Engineer: The target is a PQQ-dependent sugar dehydrogenase from Burkholderiales, with this sequence: PHRSFSNHKGGLVRFGPDGFLYLATGDGGGGGDPLGNGQNLDSLLGKLLRIDVRNASAAAPYAVPATNPFVGQPNRRGKIWAYGLRNPWRYAFDPPTGLLYIGDVGQGRFEEVDVSAAGAAGLNYGWNLMEATSCFGTASCDRAGLTLPVLEYGHDGNGGCSIIGGFVYRGSAIPELQGRYFYSDLCSGWLRSFVFSGGAATDPQQFIANMGSVISFGEDGQKELYVLTAAGQVLRIERAAP

The starting design is a 74-residue minibinder: MEIDADVSGSFSVDVSDFSEKEIKEFKKEFAKYAKKIAKKVKKNSKGRKVKLYIVFLPDGDILLPFFLIRIFPK

Backbone model:
């Protein structure tokens, strides 16, 4: 028998501040999500899933949290926490605020950062109806009920090709960076950040123009940040010498 | 070398052509793979507690296997 491995990883598997395990999934990789998986609540693709592993056993490796937004609804998967995602490569919770930041990789025009309030369940991030704040494949589309990104950038000019989401900086070594969400791009390799305030990305800054091809961020036990590159470098974010 | 952060892997597998026996064997091999990684993580964790989670989420013709290896502070 043949075994098919597909590189359809959607992103991280991480515990949230609520103690539940989150799993991000991509839309299936079909270019433009032609099957509509992101919007289809009967599919686990294009989603952020939430499960309970606190009482895991061989017979019952997880439970569906009763507080998941679609539990008990016909033709809707109970594991779903949020939907309408394309390729949520990296996401991170900011523990002091409970905010969830998602770097969702775009199709052809835009990359985006989505932010949700602590405990905001069942959000529709809009894919494939929209790419970032633009209608996908149509001149107009209904935005009602969608959670639009707080930040987007294009694939030309000073943008990139694939957003690499990071973390909100909560370390102690660089106090002037406290509370800033850091992110990068696979193609462009810049180091950028913003402060999420008043429902918006504010005070955008670029700290480094090009670190090479960035594939992920890392966080140590002291909450200091690192950048991982495709070349195999692990770069620590540090205060510049005066 | 010390490993001090959680280690995980997640996958999307098309199982439309798999028999029930083949799915069971795949899960067994995936679990073996995850356990090998957990053993390496434990060796490099300086005696900290390490817990392995293995989950398979079915979605029609797609199986979503994942593992998470959590390292607890002392």
């Amino acid at each position: 028998p043949h075994r098919s491995f597909s590189n359809h990883k959607g992103g991280l598997v991480r515990f949230g501040p609520d103690g539940f395990l989150y799993l991000a999934t991509g839309d299936g990789g079909g270019g433009g999500d032609p099957l509509g998986n992101g919007q289809n609540l009967d599919s686990l693709l294009g989603k952020l899933l939430r499960i309970d592993v606190r009482n895991a056993s061989a017979a019952a490796p997880y439970a569906v949290p009763a507080t998941n937004p679609f539990v008990g609804q016909p033709n809707r998967r109970g594991k779903i926490w949020a939907y309408g995602l394309r390729n949520p490569w990296r996401y991170a919770f900011d523990p002091p605020t409970g905010l969830l930041y998602i770097g969702d990789v775009g199709q052809g025009r835009f990359e985006e950062v989505d932010v949700s309030a602590a405990g905001a369940a069942g959000l529709n991030y809009g894919w494939n109806l929209m790419e970032a704040t633009s209608c996908f494949g149509t001149a107009s589309c209904d935005r009602a009920g969608l959670t639009l990104p707080v930040l987007e950038y294009g694939h030309d000019g000073n943008g990139g090709c694939s957003i690499i989401g990071g973390f909100v900086y909560r370390g102690s070594a660089i106090p002037e960076l406290q509370g800033r969400y850091f992110y990068s791009d696979l193609c462009s390799g810049w180091l950028r950040s913003f402060v999420f305030s008043g429902g918006a990305a504010t005070d955008p800054q670029q700290f480094i123009a090009n670190m090479g091809s960035v594939i992920s961020f890392g966080e140590d036990g002291q909450k200091e940040l690192y950048v991982l590159t495709a070349a195999g470098q692990v770069l620590r974010i540090e205060r510049a010498a005066p | 070398m010390e490993i001090d952060a959680d280690v995980s892997g997640s996958f999307s597998v098309d199982v439309s052509d798999f028999s029930e026996k083949e799915i069971k064997e795949f899960k067994k091999e995936f679990a073996k793979y995850a356990k090998k990684i957990a053993k390496k993580v434990k060796k490099n964790s300086k005696g900290r507690k390490v817990k392995l989670y293995i989950v398979f989420l079915p979605d029609g013709d797609i199986l979503l296997p994942f593992f998470l290896i959590r390292i607890f502070p002392k």

What does the site look like?

Analyst: It is a largely hydrophobic surface of strands bordered by loops. From the binder's second strand, Y53, V55 and L57 cover target F15, I51, V53, Y62 and K79. From its third, L64, F66, L68 and R70 meet a patch including target V13, F15, L23 and L44. Binder D59 adds hydrogen bonds to target S43 and the L44 backbone, and a salt bridge to R77. All structures and outcomes here are computed predictions, judged at the interface, rather than measurements.

Engineer: What happens with I to H at position 3 and L to F at position 57 of the binder?

Analyst: The pair is expected to hurt. Loop residue I3 has no stable contact, while L57 rests against target Y62 and K79. The variant cannot be placed reliably, so its new contacts are unknown.

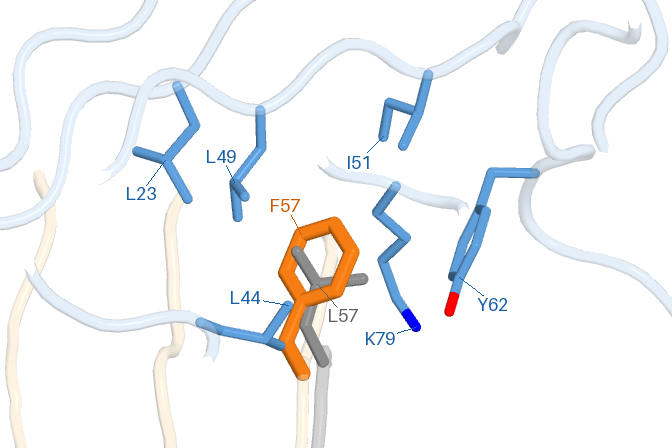
L to F at position 57, with the old side chain gray, the new one orange, and target residues including Y62 and K79 blue. Dashes in these pictures mark polar contacts in a single prediction; a bond that most other predictions lack is treated as absent in the text.

Engineer: What about S to F at position 8, Y to R at 53 and L to F at 68?

Analyst: That variant comes out far behind in the prediction, with no dependable pose. S8, in the first strand, grazes target V13, while Y53 and L68 both contact target F15. Added bulk and charge may suit this nonpolar patch poorly, but their effects cannot be separated.

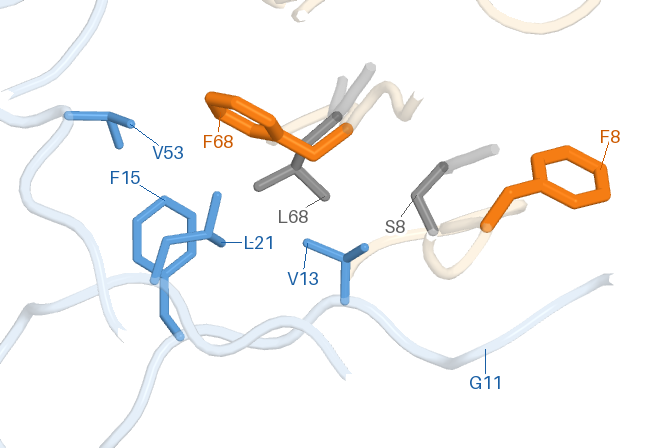
L to F at position 68 and S to F at 8, with target V13, F15 and L21.

Engineer: And L to F at position 57 alone?

Analyst: It is predicted to be very harmful. Leucine's fit against target Y62 and K79 gives way to an uncertain placement, suggesting that the starting design cannot accommodate the larger ring.

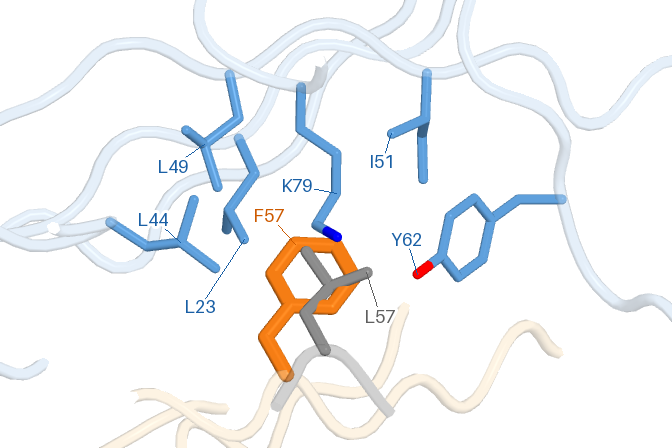
L to F at position 57, with target L23, L44, L49, I51, Y62 and K79.

Engineer: How does F to Y at position 30 fare?

Analyst: It underperforms in silico. This helix position has no consistent target contact, so the contacts do not explain why an added hydroxyl leaves the pose unsettled.

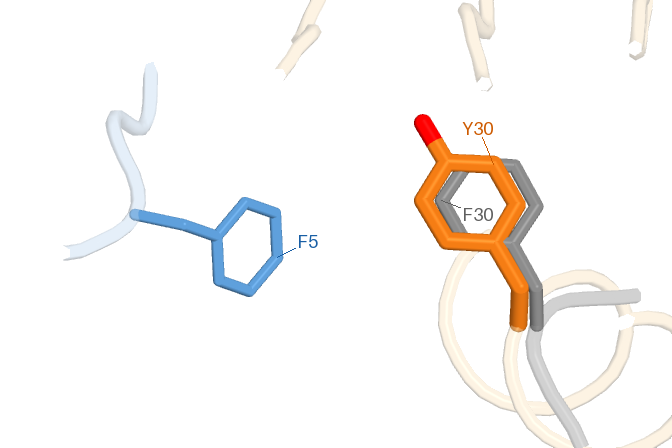
F to Y at position 30, with target F5.

Engineer: What does F to A at position 11 do?

Analyst: It is expected to help, and becomes the current lead. Loop residue F11 only brushes target K9, and alanine makes no lasting contact. The binder shifts, and its F66 loses target L21 and I51. Removing the ring may let the binder settle more comfortably.

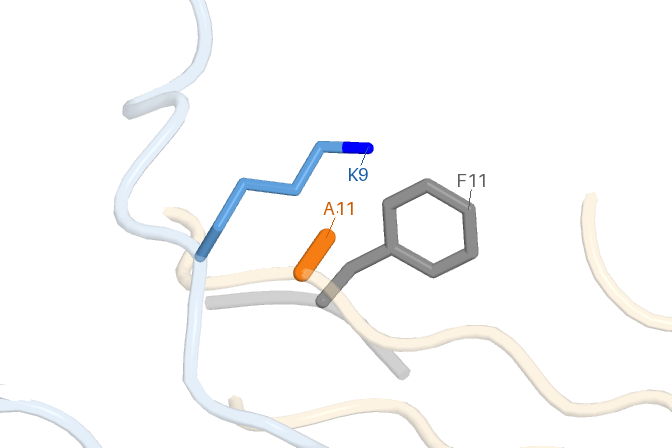
F to A at position 11, with target K9.

Engineer: On that lead, what about S to Q at position 12, E to M at 22, F to M at 66 and F to H at 67?

Analyst: Together they are expected to hurt badly, and no clear pose emerges. Helix residue E22 has no regular contact, and S12 and F67 only skim the target, but F66 sits against target V13 and L23. Losing that ring is one plausible cause.

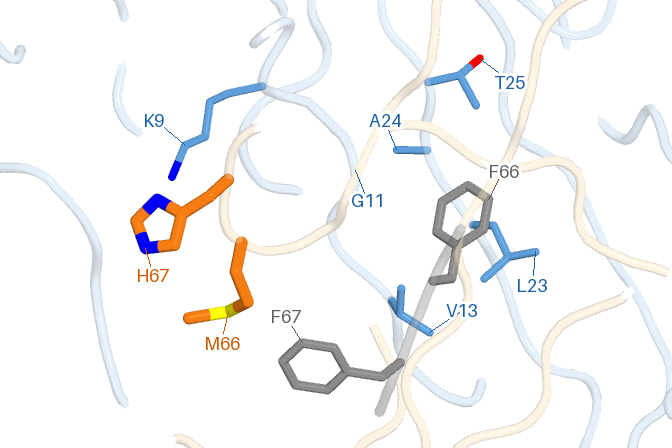
F to M at position 66 and F to H at 67, overlaid on the earlier pose, with target V13 and L23.

Engineer: And M to L at position 1, D to R at 4, L to I at 57 and L to F at 68?

Analyst: This variant underperforms heavily in silico. In the lead, loop residues M1 and D4 touch target V234 and D220, L57 meets target Y62 and K79, and L68 meets target V13 and F15. Reshaping these side chains and reversing a charge leaves no trustworthy pose, with no single culprit identifiable.

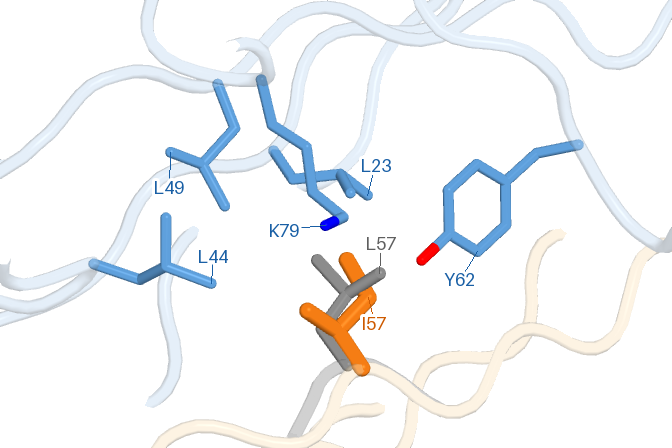
L to I at position 57, with target L44, Y62 and K79.

Engineer: What comes of S to N at position 8 and S to M at 12?

Analyst: The pair comes out ahead in the prediction, and both are carried forward. N8 keeps the contact with target V13 and adds a hydrogen bond to its backbone. Where S12 grazes target F5, M12 reaches target K9, G28 and L45. An amide suits an available backbone partner, and a flexible nonpolar chain can bridge a gap, so either may contribute.

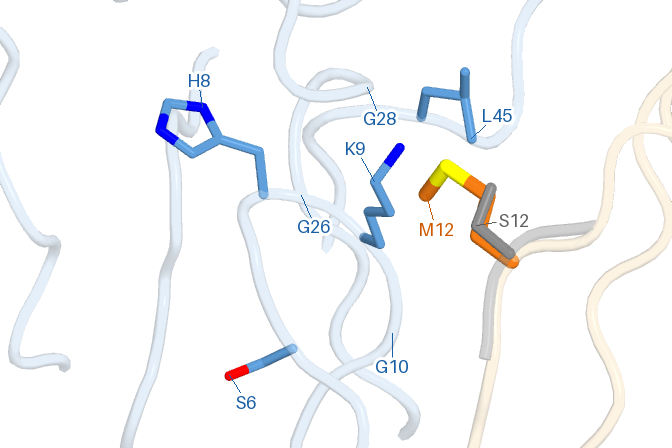
S to M at position 12, with target K9, G28 and L45.

Engineer: How about M to Q at position 12, L to F at 64 and F to E at 67?

Analyst: The set is predicted to be very harmful, and its placement is unresolved. In the lead, M12 and L64 share target L45, and F67 lightly touches target V13. Added polarity or crowding could disturb these nonpolar contacts.

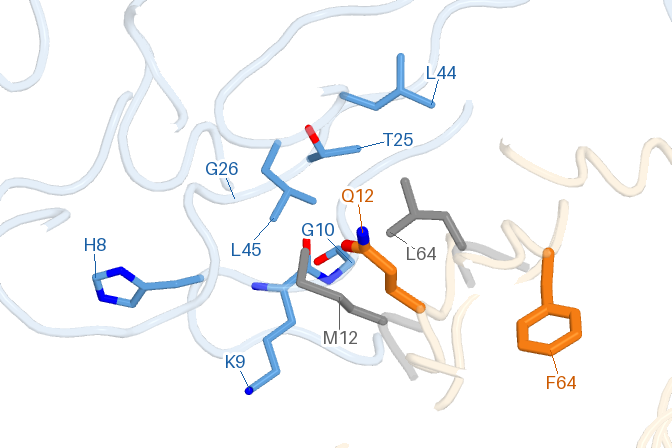
M to Q at position 12 and L to F at 64, overlaid on the earlier pose, with target K9, L44 and L45.

Engineer: What about I to H at position 3, F to Y at 30 and I to V at 37?

Analyst: This variant outperforms the current lead in silico and replaces it. Position 3 loses its contact with target Y226, and helix positions 30 and 37 have no stable contact before or after. Elsewhere, F66 regains target I51, L68 gains target R14, and M12 loses target G28. The benefit looks indirect, and it comes despite Y30 underperforming alone in the starting design.

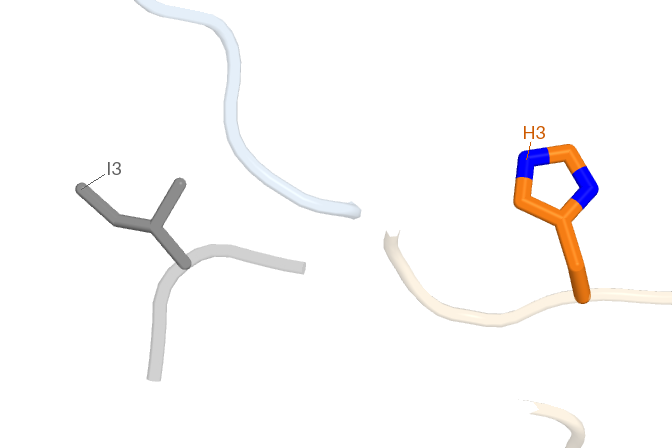
I to H at position 3, with the old binder overlaid on the new pose and no target residue near enough to draw.

Engineer: And A to E at position 11, M to S at 12, Y to L at 33 and P to S at 73?

Analyst: They come out far behind in the prediction, without a credible pose. A11 now lies against target F5, and M12 against target G26 and L45, while Y33 and P73 lack persistent contacts. A charge beside the target's ring, or serine's short reach, may be responsible.

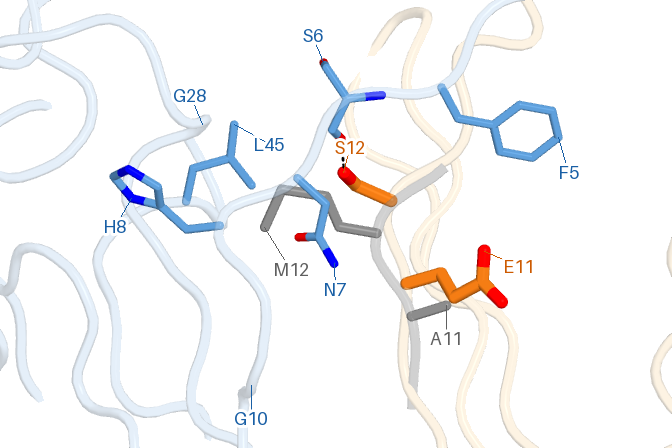
M to S at position 12 and A to E at 11, with target F5, G28 and L45.

Engineer: What follows from A to H at position 11, Y to D at 33, D to N at 59 and L to R at 64?

Analyst: They are expected to hurt greatly, and the pose becomes uncertain. Asparagine lacks the charge for D59's salt bridge to target R77, and arginine puts a charge where L64 meets target L44 and L45. Both are plausible costs, though the other substitutions may matter too.

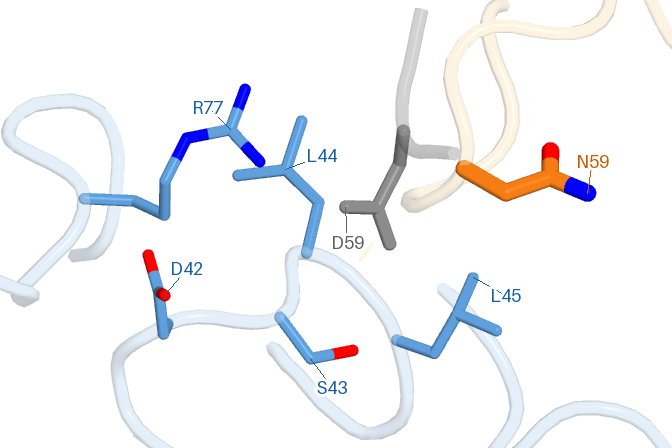
D to N at position 59, overlaid on the earlier pose, with target S43, L44 and R77.

Engineer: How do N to F at position 8, A to F at 11 and F to V at 67 fare?

Analyst: They underperform by a wide margin in silico, leaving no reliable placement. Phenylalanine lacks N8's amide for bonding to the target V13 backbone, and bulk returns at position 11, beside target F5. F67 has only a glancing contact, but its role is not isolated.

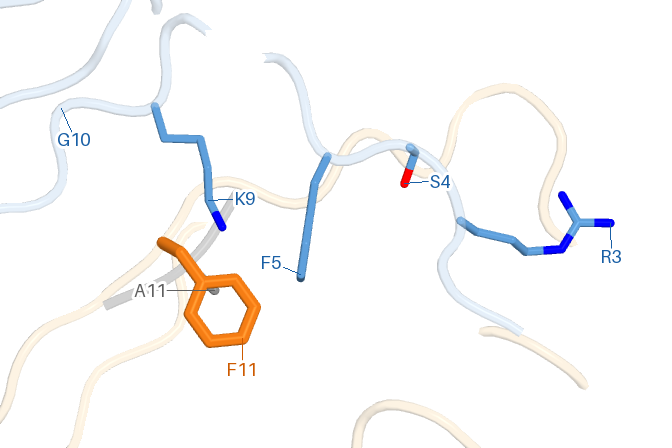
A to F at position 11, with target F5, K9 and G10.

Engineer: What about M to F at position 12 with L to Y at 57?

Analyst: That is predicted to be strongly harmful. M12 fits against target G26 and L45, and L57 against target Y62 and K79. Rigid rings may be hard to seat in this combination, but there is no firm pose to confirm it.

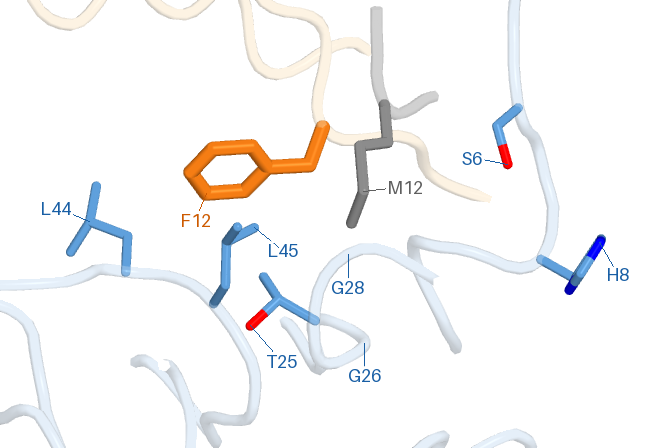
M to F at position 12, with target G26, G28 and L45.

Engineer: And A to I at position 11, M to F at 12 and D to E at 59?

Analyst: The variant falls far behind in the prediction, with its position unclear. Larger side chains replace those meeting target F5, G26 and L45. Glutamate keeps D59's charge, but its extra length might misalign the bonds to target S43, L44 and R77.

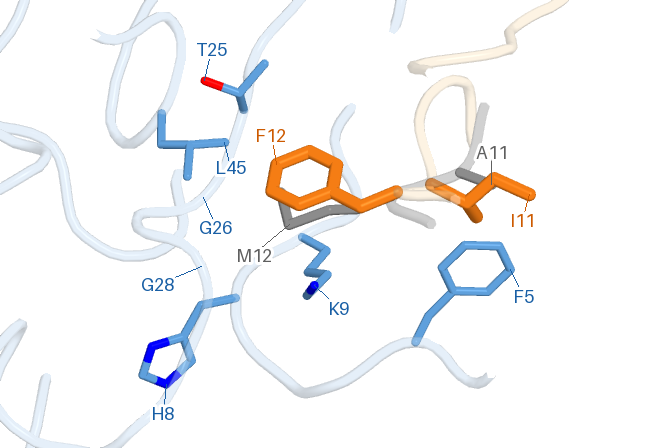
M to F at position 12 and A to I at 11, with target F5, G26 and L45.

Engineer: What happens with N to M at position 8 and M to I at 12?

Analyst: The pair is expected to hurt substantially. M8 spreads over target V13, F15 and L21 but loses the backbone hydrogen bond. I12 loses target L45 and only skims residues around G10 and G26. The binder shifts: its D6 gains target F15, its S10 loses target G10, and its Y53 trades target F15 and V53 for A56. The new contacts apparently do not repay those lost.

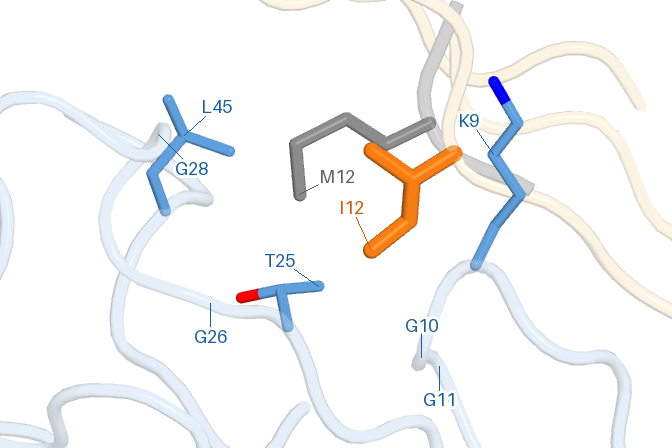
M to I at position 12, with target G10, G26 and L45.

Engineer: How about F to M at position 18, K to R at 35, L to F at 57 and P to E at 58?

Analyst: This set is predicted to be helpful and becomes the current lead. F57 keeps target Y62 and K79 and extends into the hydrophobic cluster of L23, L44, L49 and I51. Loop residue M18 gains target R3, E58 retains the backbone hydrogen bond to target R77, and helix position 35 still has no stable contact. M12 regains target G28, while F66 and L68 lose target I51 and R14, respectively. Since F57 alone is very harmful in the starting prediction, its fit probably depends on accompanying or earlier substitutions.

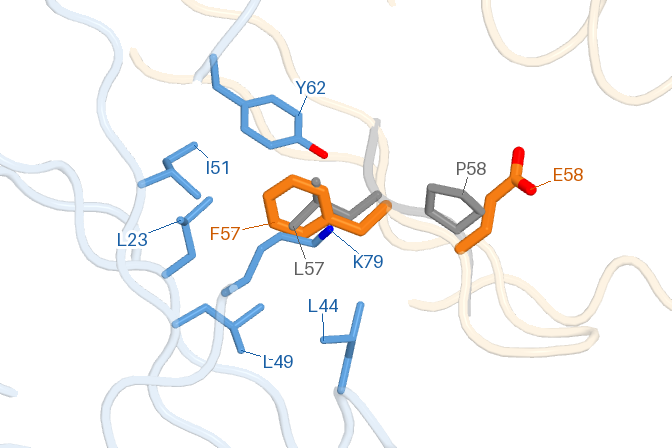
L to F at position 57 and P to E at 58, with target L23, L44, L49, I51, Y62 and K79.

Engineer: Which design is best overall?

Analyst: That variant, which comes out far ahead of the start and has a confidently predicted interface: MEHDADVNGSAMVDVSDMSEKEIKEFKKEYAKYARKVAKKVKKNSKGRKVKLYIVFFEDGDILLPFFLIRIFPK

It carries H3, N8, A11, M12, M18, Y30, R35, V37, F57 and E58.

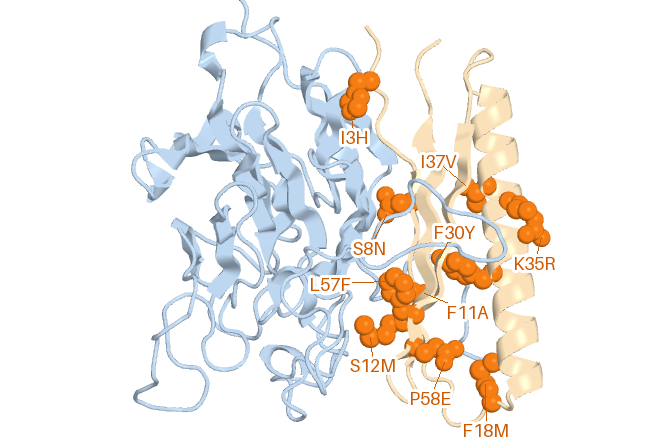
The whole final complex, with the target pale blue, the binder pale orange and side chains that differ from the start as orange spheres.

Engineer: So what does this target want from a binder?

Analyst: The predictions favor a hydrophobic strand face, with aromatic Y53 and F66 and aliphatic V55, L64 and L68, covering the target from V13 and F15 to L44 and Y62. Position 57 takes leucine or, in a suitable background, phenylalanine. Around that face they favor polar anchors: binder N8 and S10 bonding to the target backbone at V13 and G11, and binder D59 engaging target S43, L44 and R77. In the loop, they favor a small residue at 11 and flexible methionine at 12, reaching target L45. Binder D17, M18, F26, E29 and Y33 add contacts around target R3 and F5.

They disfavor bulk at 11, polar, branched or aromatic replacements for M12, large nonpolar residues at 8, replacing D59, and new charge or bulk at 53, 64 and 68. Most of those warnings come from combined substitutions, so each is tentative for any single position.